Designing a helical minibinder for a Nitrospirota nucleotidyl transferase domain

This site posed a problem of mixed chemistry. Exposed aromatic and aliphatic side chains, which favor burial, lay among acidic and amide groups, which need water or a polar partner. A binder had to cover the first kind without stranding the second. The target was a polymerase nucleotidyl transferase domain-containing protein from Nitrospirota.

Target sequence: MATVKQADLAALEIGKKFAERIHALFPDAKVLLYGSAARGEMEEFSDIDIYVEVPDAYDIETIRTQINDIAWGVGFDNDRVIQAVVYRKSDVWDTPRRSSPFIRAVHNEGVVL

Starting binder, a 63-residue design with two helices: SRLRAYRRRLRRMRRMLRYLRRRMKSIPPDSYEYDNYEYFYKKLEEKLREYERAYARARARAR

Predicted structure:
């Protein structure tokens, strides 16, 4: 039985470092911490789960590569696995995905970074 | 000591590689999620080899 708790402070700190790097390249990106870290339920090596949403003008394939490299660098420096999922705004909000359990959970439970 | 720090970091990197491999077994191999884990795994494996070489050099110096 899961209980809602404060976000994991260490994961939040690492997530903010990741978001700083993201915003340096993509200043208008929405970056949310979600999953076990946002709920304060982390175990050793639990992923730091990040949701990144970018305006439609961005080339999503190029951005996914850049973001994955940032996730590696920040993750390695902090001994954590960072998993970042990347969406274009319209691919979420102009499609049935807006009603998916995943998108609802990220936006209901997520911590803005 | 420096040698103890190396051994601790090596052990943690090895545990992390095992975690990543377990996660990859449960994920469809043609998914973007799998690609993200595989990227991290390969980069970490490369770093492990670098650290193993550094440890071997440090141990040889310490005699």
């Amino acid at each position: 039985m899961a209980t809602v708790k404060q976000a994991d402070l260490a994961a939040l700190e690492i997530g903010k470092k990741f978001a700083e790097r993201i915003h340096a390249l993509f200043p208008d990106a929405k970056v949310l911490l979600y999953g076990s870290a946002a709920r304060g339920e982390m175990e050793e090596f639990s992923d730091i789960d990040i949701y990144v949403e970018v305006p439609d003008a961005y080339d999503i394939e190029t951005i996914r590569t850049q973001i994955n490299d940032i996730a590696w660098g920040v993750g390695f420096d902090n001994d954590r696995v960072i998993q970042a999922v990347v969406y274009r705004k319209s691919d979420v909000w102009d499609t049935p995905r807006r009603s998916s359990p995943f998108i609802r959970a990220v936006h209901n439970e997520g911590v803005v970074l | 000591s420096r040698l103890r720090a190396y051994r601790r970091r090596l052990r943690r990197m090895r545990r992390m590689l095992r975690y990543l491999r377990r996660r990859m077994k449960s994920i469809p191999p043609d998914s973007y999620e799998y690609d993200n884990y595989e990227y991290f795994y390969k980069k970490l494996e490369e770093k492990l080899r670098e650290y193993e070489r550094a440890y071997a050099r440090a141990r040889a110096r310490a005699r």

All structures and outcomes here came from computational prediction, and none was measured at the bench.

The target offered a helix bearing R64, N68, D69, W72, G75 and F76, a strand running from I82 to Y87, and loops carrying E44 to D47 and D79 to V81. The binder's first helix lay mainly against the loops and target F76, while its second followed the target's helix and strand. Every mutation below was in the binder, and each variant was compared with its parent, the best design up to that point.

1. With M16E in the sequence, predicted affinity was far lower. In the parent, M16 of the first helix nestled among target F45, D79, R80 and V81. The variant could not be placed reliably on the target, so any explanation rests on the old contacts. A carboxylate here would probably have been partly buried between hydrophobic side chains and repelled by target D79.

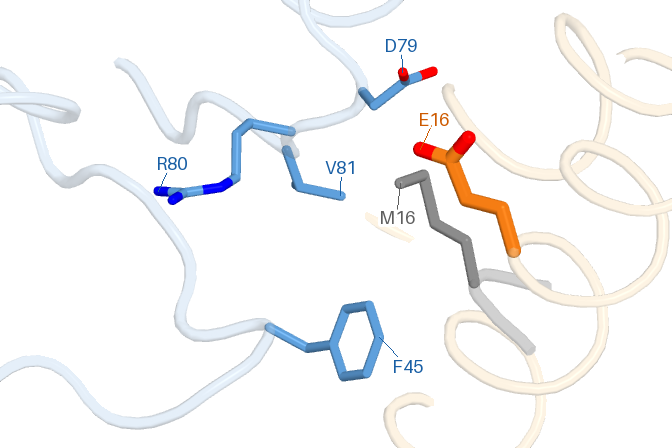
M16E beside target F45, D79, R80 and V81, with the old side chain gray, the new one orange and target residues blue, as in all the close-ups. The close-ups each come from a single predicted structure, whose polar contacts are dashed; a bond that most other predictions lack is treated as absent in the text.

2. The M16Y+K43A variant was expected to be much less able to bind. It too gave no trustworthy arrangement of the complex. A rigid tyrosine ring may not have fitted where flexible methionine did, and alanine removed the long chain that K43, on the second helix, had laid against target W72. Either mutation could have been responsible.

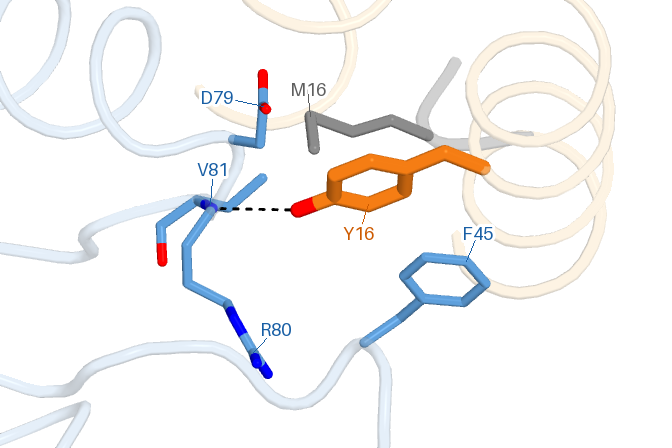
M16Y with target F45, D79, R80 and V81.

3. The computed binding call for R15A+Y37G was a loss. On the first helix, A15 still touched target F45 but lacked arginine's salt bridge to target E44. On the second, Y37 had hydrogen-bonded to target D47 and rested against D47 and Q83, whereas glycine offered only a backbone hydrogen bond to Q83. Binder Y19 made new contacts with target S46 and D47, apparently too little to compensate. Glycine also tends to destabilize helices, which may have added to the cost.

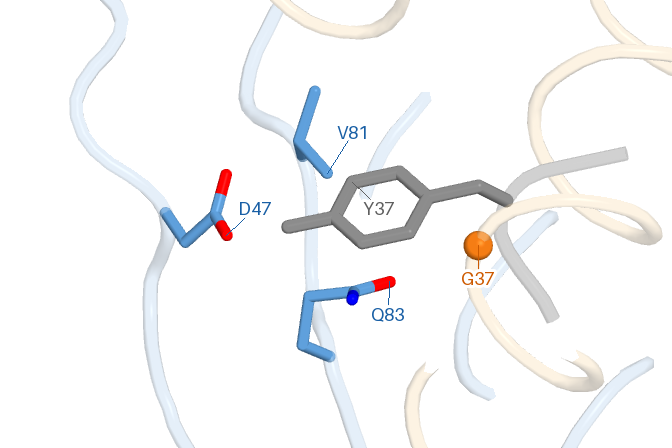
Y37G with target D47, V81 and Q83.

4. For Y39W, the affinity prediction was a steep decline from the parent. Y39, on the second helix, had lain against target N68 and D69 and hydrogen-bonded to D69. Tryptophan met target W72 instead. Binder N36 also lost its hydrogen bonds to target N68 and the A84 backbone, and binder E33 came close to the like-charged target D47. The larger ring seems to have gained an aromatic neighbor at the expense of the surrounding polar network.

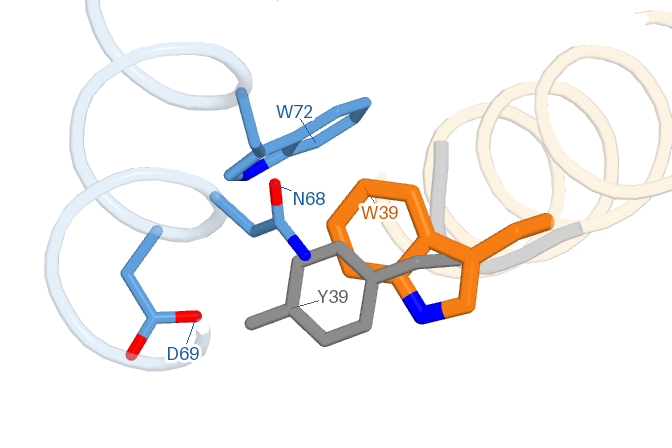
Y39W with target N68, D69 and W72.

5. When L44I was modelled, the parent remained by far the better binder. L44, on the second helix, had sat against target W72 and F76, and its isomer yielded no dependable binding mode. Isoleucine branches nearer the backbone, which changes its reach and suits a helix less well. The likely lesson is that this aromatic patch required a particular shape as well as hydrophobicity.

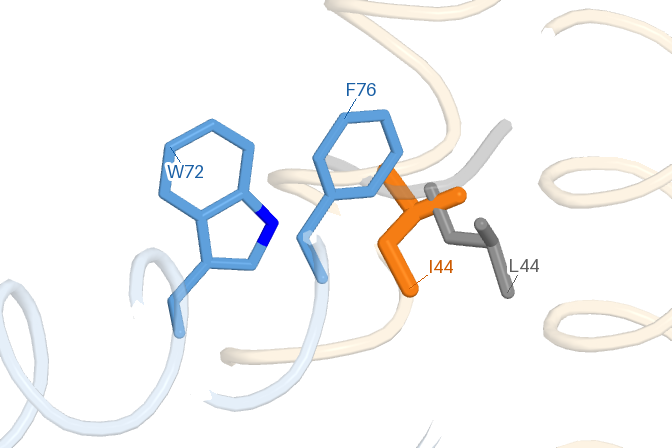
L44I with target W72 and F76.

6. The R9K+R15K substitutions enhanced predicted affinity, and this variant became the parent. Both lysines, on the first helix, did what the arginines had done. K9 lay against target F76, hydrogen-bonded to its backbone and formed a salt bridge with target D79, while K15 paired with target E44 and touched F45. Nearby, binder Y19 gained contact with target D47 but lost a hydrogen bond to the F45 backbone, and binder M16 drew away from target V81. These small shifts did not explain the gain, and neither lysine could be credited alone.

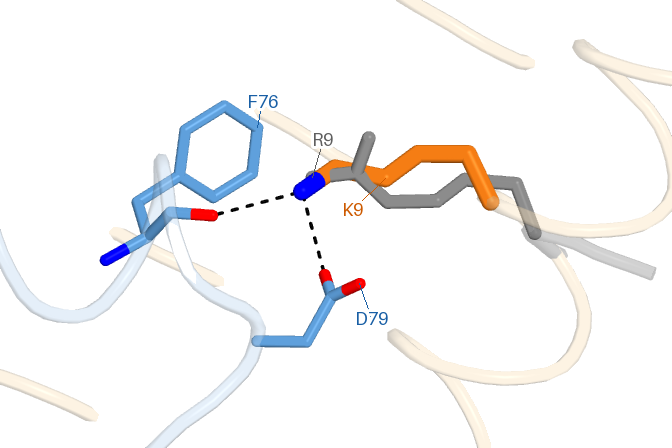
R9K with target F76 and D79.

7. Once F40I+K43R was introduced, computed affinity was lower. F40, on the second helix, had spanned target W72, G75 and V81, but isoleucine reached only W72. R43 kept lysine's contact with target W72 and added a salt bridge to D69. A plausible reading is that an exposed ion pair could not repay the loss of a ring that bridged the target's helix and loop.

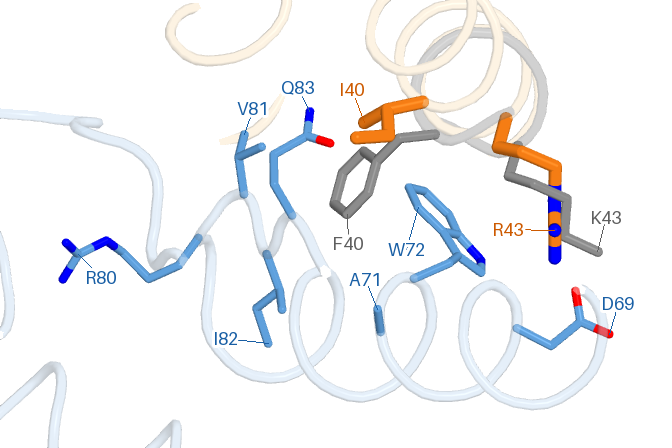
F40I and K43R with target D69, A71, W72, R80, V81, I82 and Q83.

8. The Y37I+F40M variant was thought to leave the binder less able to engage the target. I37 retained contact with target Q83 but had no group with which to hydrogen-bond to D47. M40 only grazed target A71, W72, V81 and I82, and binder N36 lost its bond to the target A84 backbone. Both replacements of F40 thus made poorer contact than the phenyl ring, although each came with a second mutation.

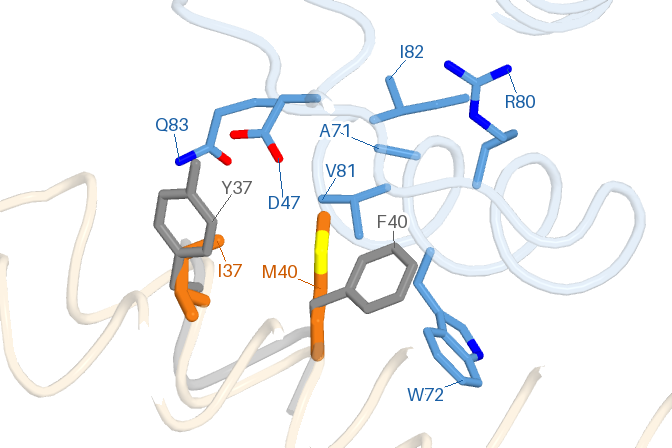
Y37I and F40M with target D47, A71, W72, R80, V81, I82 and Q83.

9. The modelled binding call for R57E was essentially no change, and the parent was retained. Position 57 lay late in the second helix, and neither arginine nor glutamate kept up any contact with the target. Even a charge reversal was tolerated there, presumably because the side chain faced solvent.

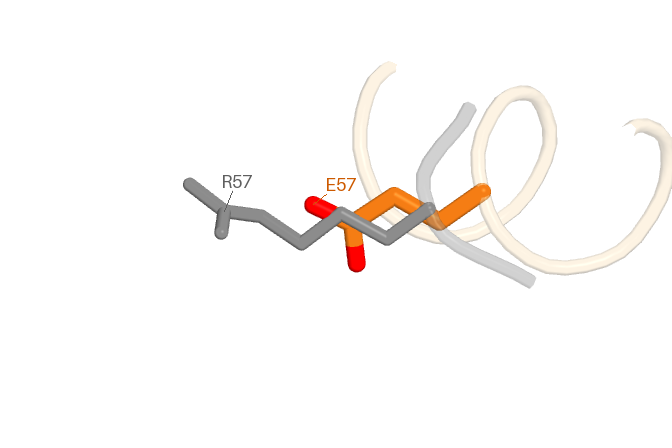
R57E, with no target residue near enough to be drawn.

10. For L20F, predicted affinity declined from that of the parent. Phenylalanine met target V81 from the first helix, just as leucine had. However, binder Y19 lost its packing against target D47 and V81, and binder M16 left target R80. New contacts elsewhere, including a hydrogen bond from binder N36 to target Q83, did not rescue the variant. The ring may have crowded its neighbors out of position.

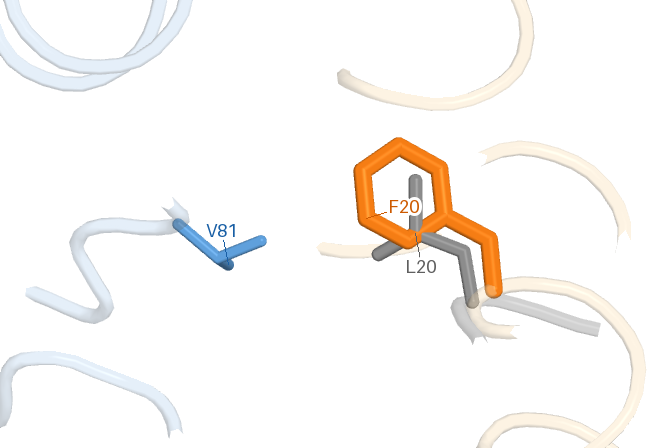
L20F with target V81.

11. With K9R+R12S in place, the parent was predicted to be the better binder. R9 reproduced lysine's contacts with target F76 and D79. One turn along the helix, R12 had leaned on target D79 and formed a salt bridge with it, and serine kept only a hydrogen bond. Losing that charge pair was the more visible cause, but the return to arginine at position 9 may also have contributed.

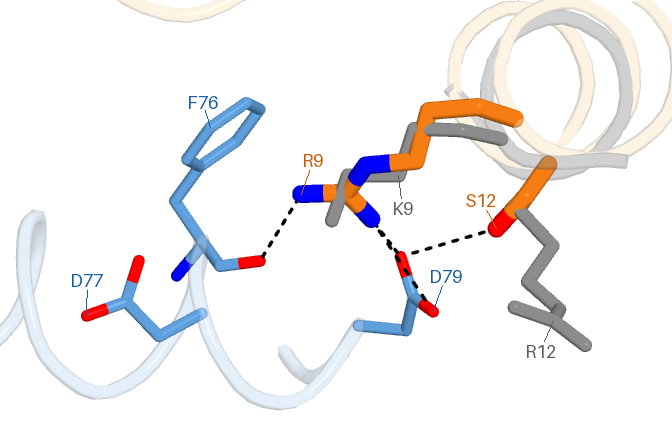
K9R and R12S with target F76, D77 and D79.

12. The K9Y+Y19R substitutions greatly reduced expected affinity. Y9 merely brushed target F76, with neither the backbone hydrogen bond nor the salt bridge to D79. Y19, on the first helix, had covered target F45, D47 and V81 and hydrogen-bonded to D47. Arginine kept only the F45 contact and, despite its charge, did not pair with D47. Binder K15 and M16 also left target F45, and binder L20 left V81, suggesting that much of the first helix had loosened.

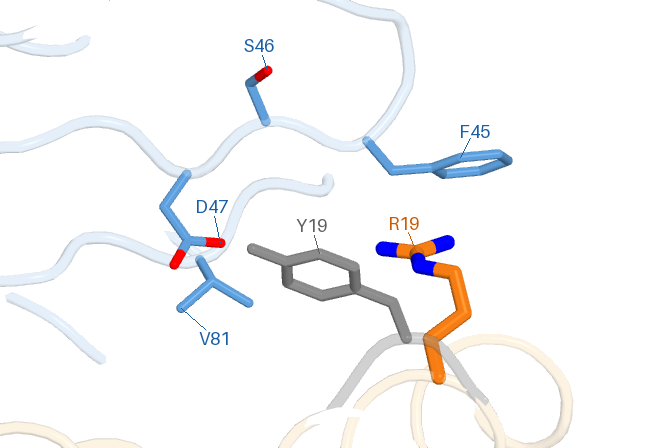
Y19R with target F45, S46, D47 and V81.

13. Once Y37K+K43L was made, modelled affinity was much lower. K37 formed a salt bridge with target D47 and a hydrogen bond to Q83, while L43 gave up target W72 for a faint contact with N68. The whole binder shifted, bringing its Y6 and L10 onto target F76 and its M13 onto W72. In that position, binder R12 lost its salt bridge to target D79, and binder Y19 lost its hold on D47. An attractive new ion pair had evidently come with a poorer overall fit.

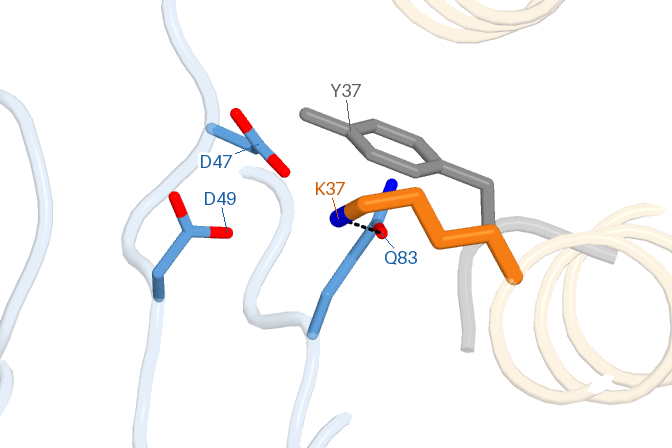
Y37K with target D47, D49 and Q83, the old binder superimposed on the new pose.

14. The K9N+R23V variant was predicted to be less able to bind. Asparagine, short and neutral, made none of lysine's contacts with target F76 and D79. R23 had only skimmed target D47, and valine made no lasting contact, while binder Y19 also lost its packing against D47. Position 9 had more to lose and was the likelier cause, though the two mutations were not separated.

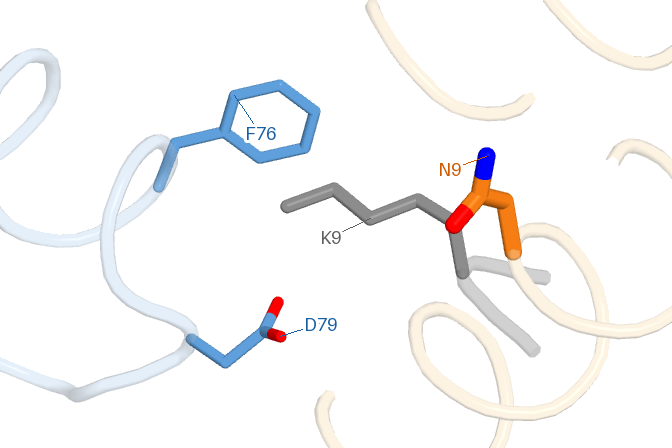
K9N with target F76 and D79.

15. The computed binding call for Y37H+Y39H was about even, so the parent stayed. H37 preserved the hydrogen bond to target D47 and the packing against D47 and Q83, which the glycine, isoleucine and lysine replacements had not. H39 only lightly touched target N68 and D69 and lacked tyrosine's hydrogen bond. That bond may therefore have been dispensable, which would fit the idea that tryptophan at position 39 failed by disturbing its neighbors.

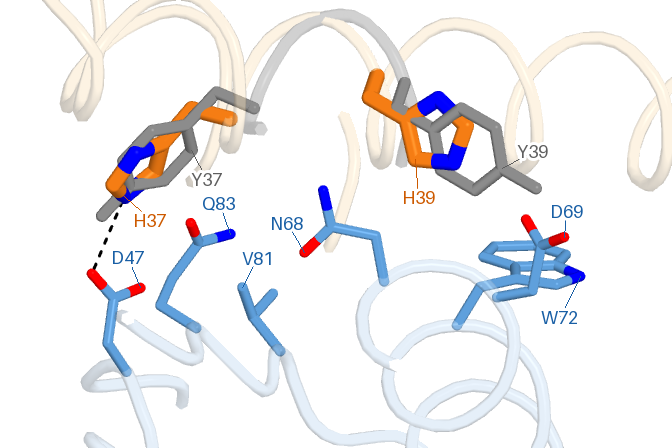
Y37H and Y39H with target D47, N68, D69, W72, V81 and Q83.

16. For L20M, the affinity forecast was a decline from the parent. Methionine still touched target V81, but binder Y19 again lost its packing against target D47 and V81, and binder N36 lost its bond to the target A84 backbone. A flexible chain and a rigid ring had now disturbed the same tyrosine. Leucine's compact, branched shape probably helped to seat Y19.

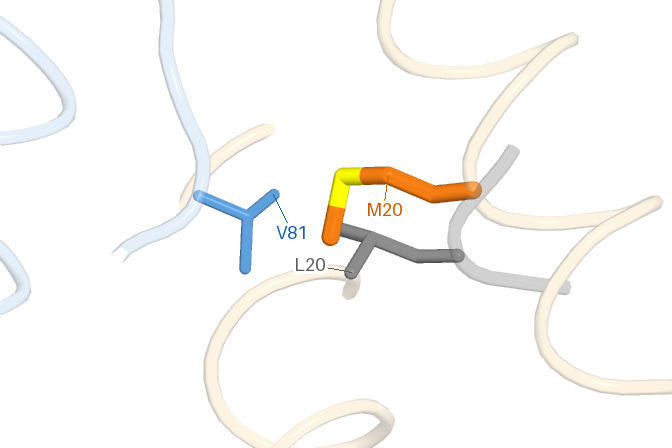
L20M with target V81.

17. With Y32Q, the parent was predicted to be outperformed, and this mutation was carried forward. Y32, near the start of the second helix, had rested against target R64 and hydrogen-bonded to it. Glutamine kept the packing, added contact with target V85 and hydrogen-bonded to the backbone of V86. Binder E33 gained a backbone hydrogen bond to target Q83, and binder M16 regained target V81, though binder Y37 lost contact with Q83. An amide suits the exposed backbone groups of a strand, and it probably let the helix settle closer to this one.

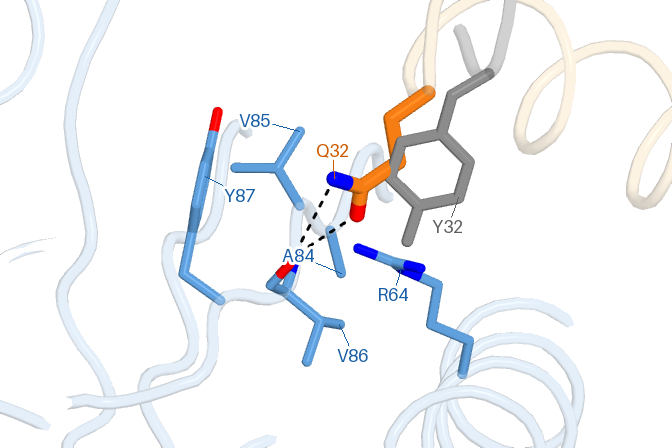
Y32Q with target R64, A84, V85, V86 and Y87.

The best design overall carried R9K+R15K+Y32Q. It had a confidently modelled interface and was predicted to bind far better than the starting design.

Final sequence: SRLRAYRRKLRRMRKMLRYLRRRMKSIPPDSQEYDNYEYFYKKLEEKLREYERAYARARARAR

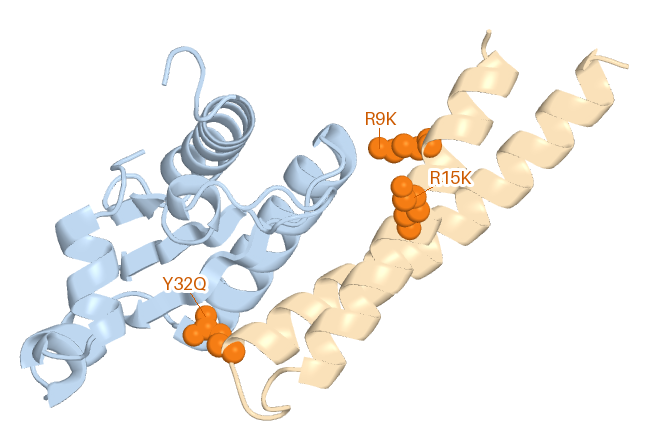
The whole final complex, with the target pale blue, the binder pale orange and the side chains that differ from the start as orange spheres.

At the hydrophobic center of this site, the predictions favored closely fitted side chains. These were methionine at binder position 16 among target F45 and V81, leucine at 20 against V81, and leucine at 44 against W72 and F76. Phenylalanine at 40, spanning target W72, G75 and V81, was also preferred, though the evidence came only from paired mutations.

Around that center, the predictions favored polar groups with the right reach. Long cationic side chains at binder positions 9 and 12 suited target D79, and lysines at 9 and 15 together did better than arginines. Target D47 was best met by hydrogen-bonding rings, tyrosine at 19 and tyrosine or histidine at 37. Position 39 accepted tyrosine or histidine, lysine at 43 covered target W72, and the target strand was well served by glutamine at 32 alongside the binder's N36.

The predictions disfavored an acid at position 16, tryptophan at 39, and even conservative hydrophobic swaps at 20 and 44. Variants that gained a salt bridge while giving up ring packing also fared poorly. Position 57, away from the interface, tolerated either charge.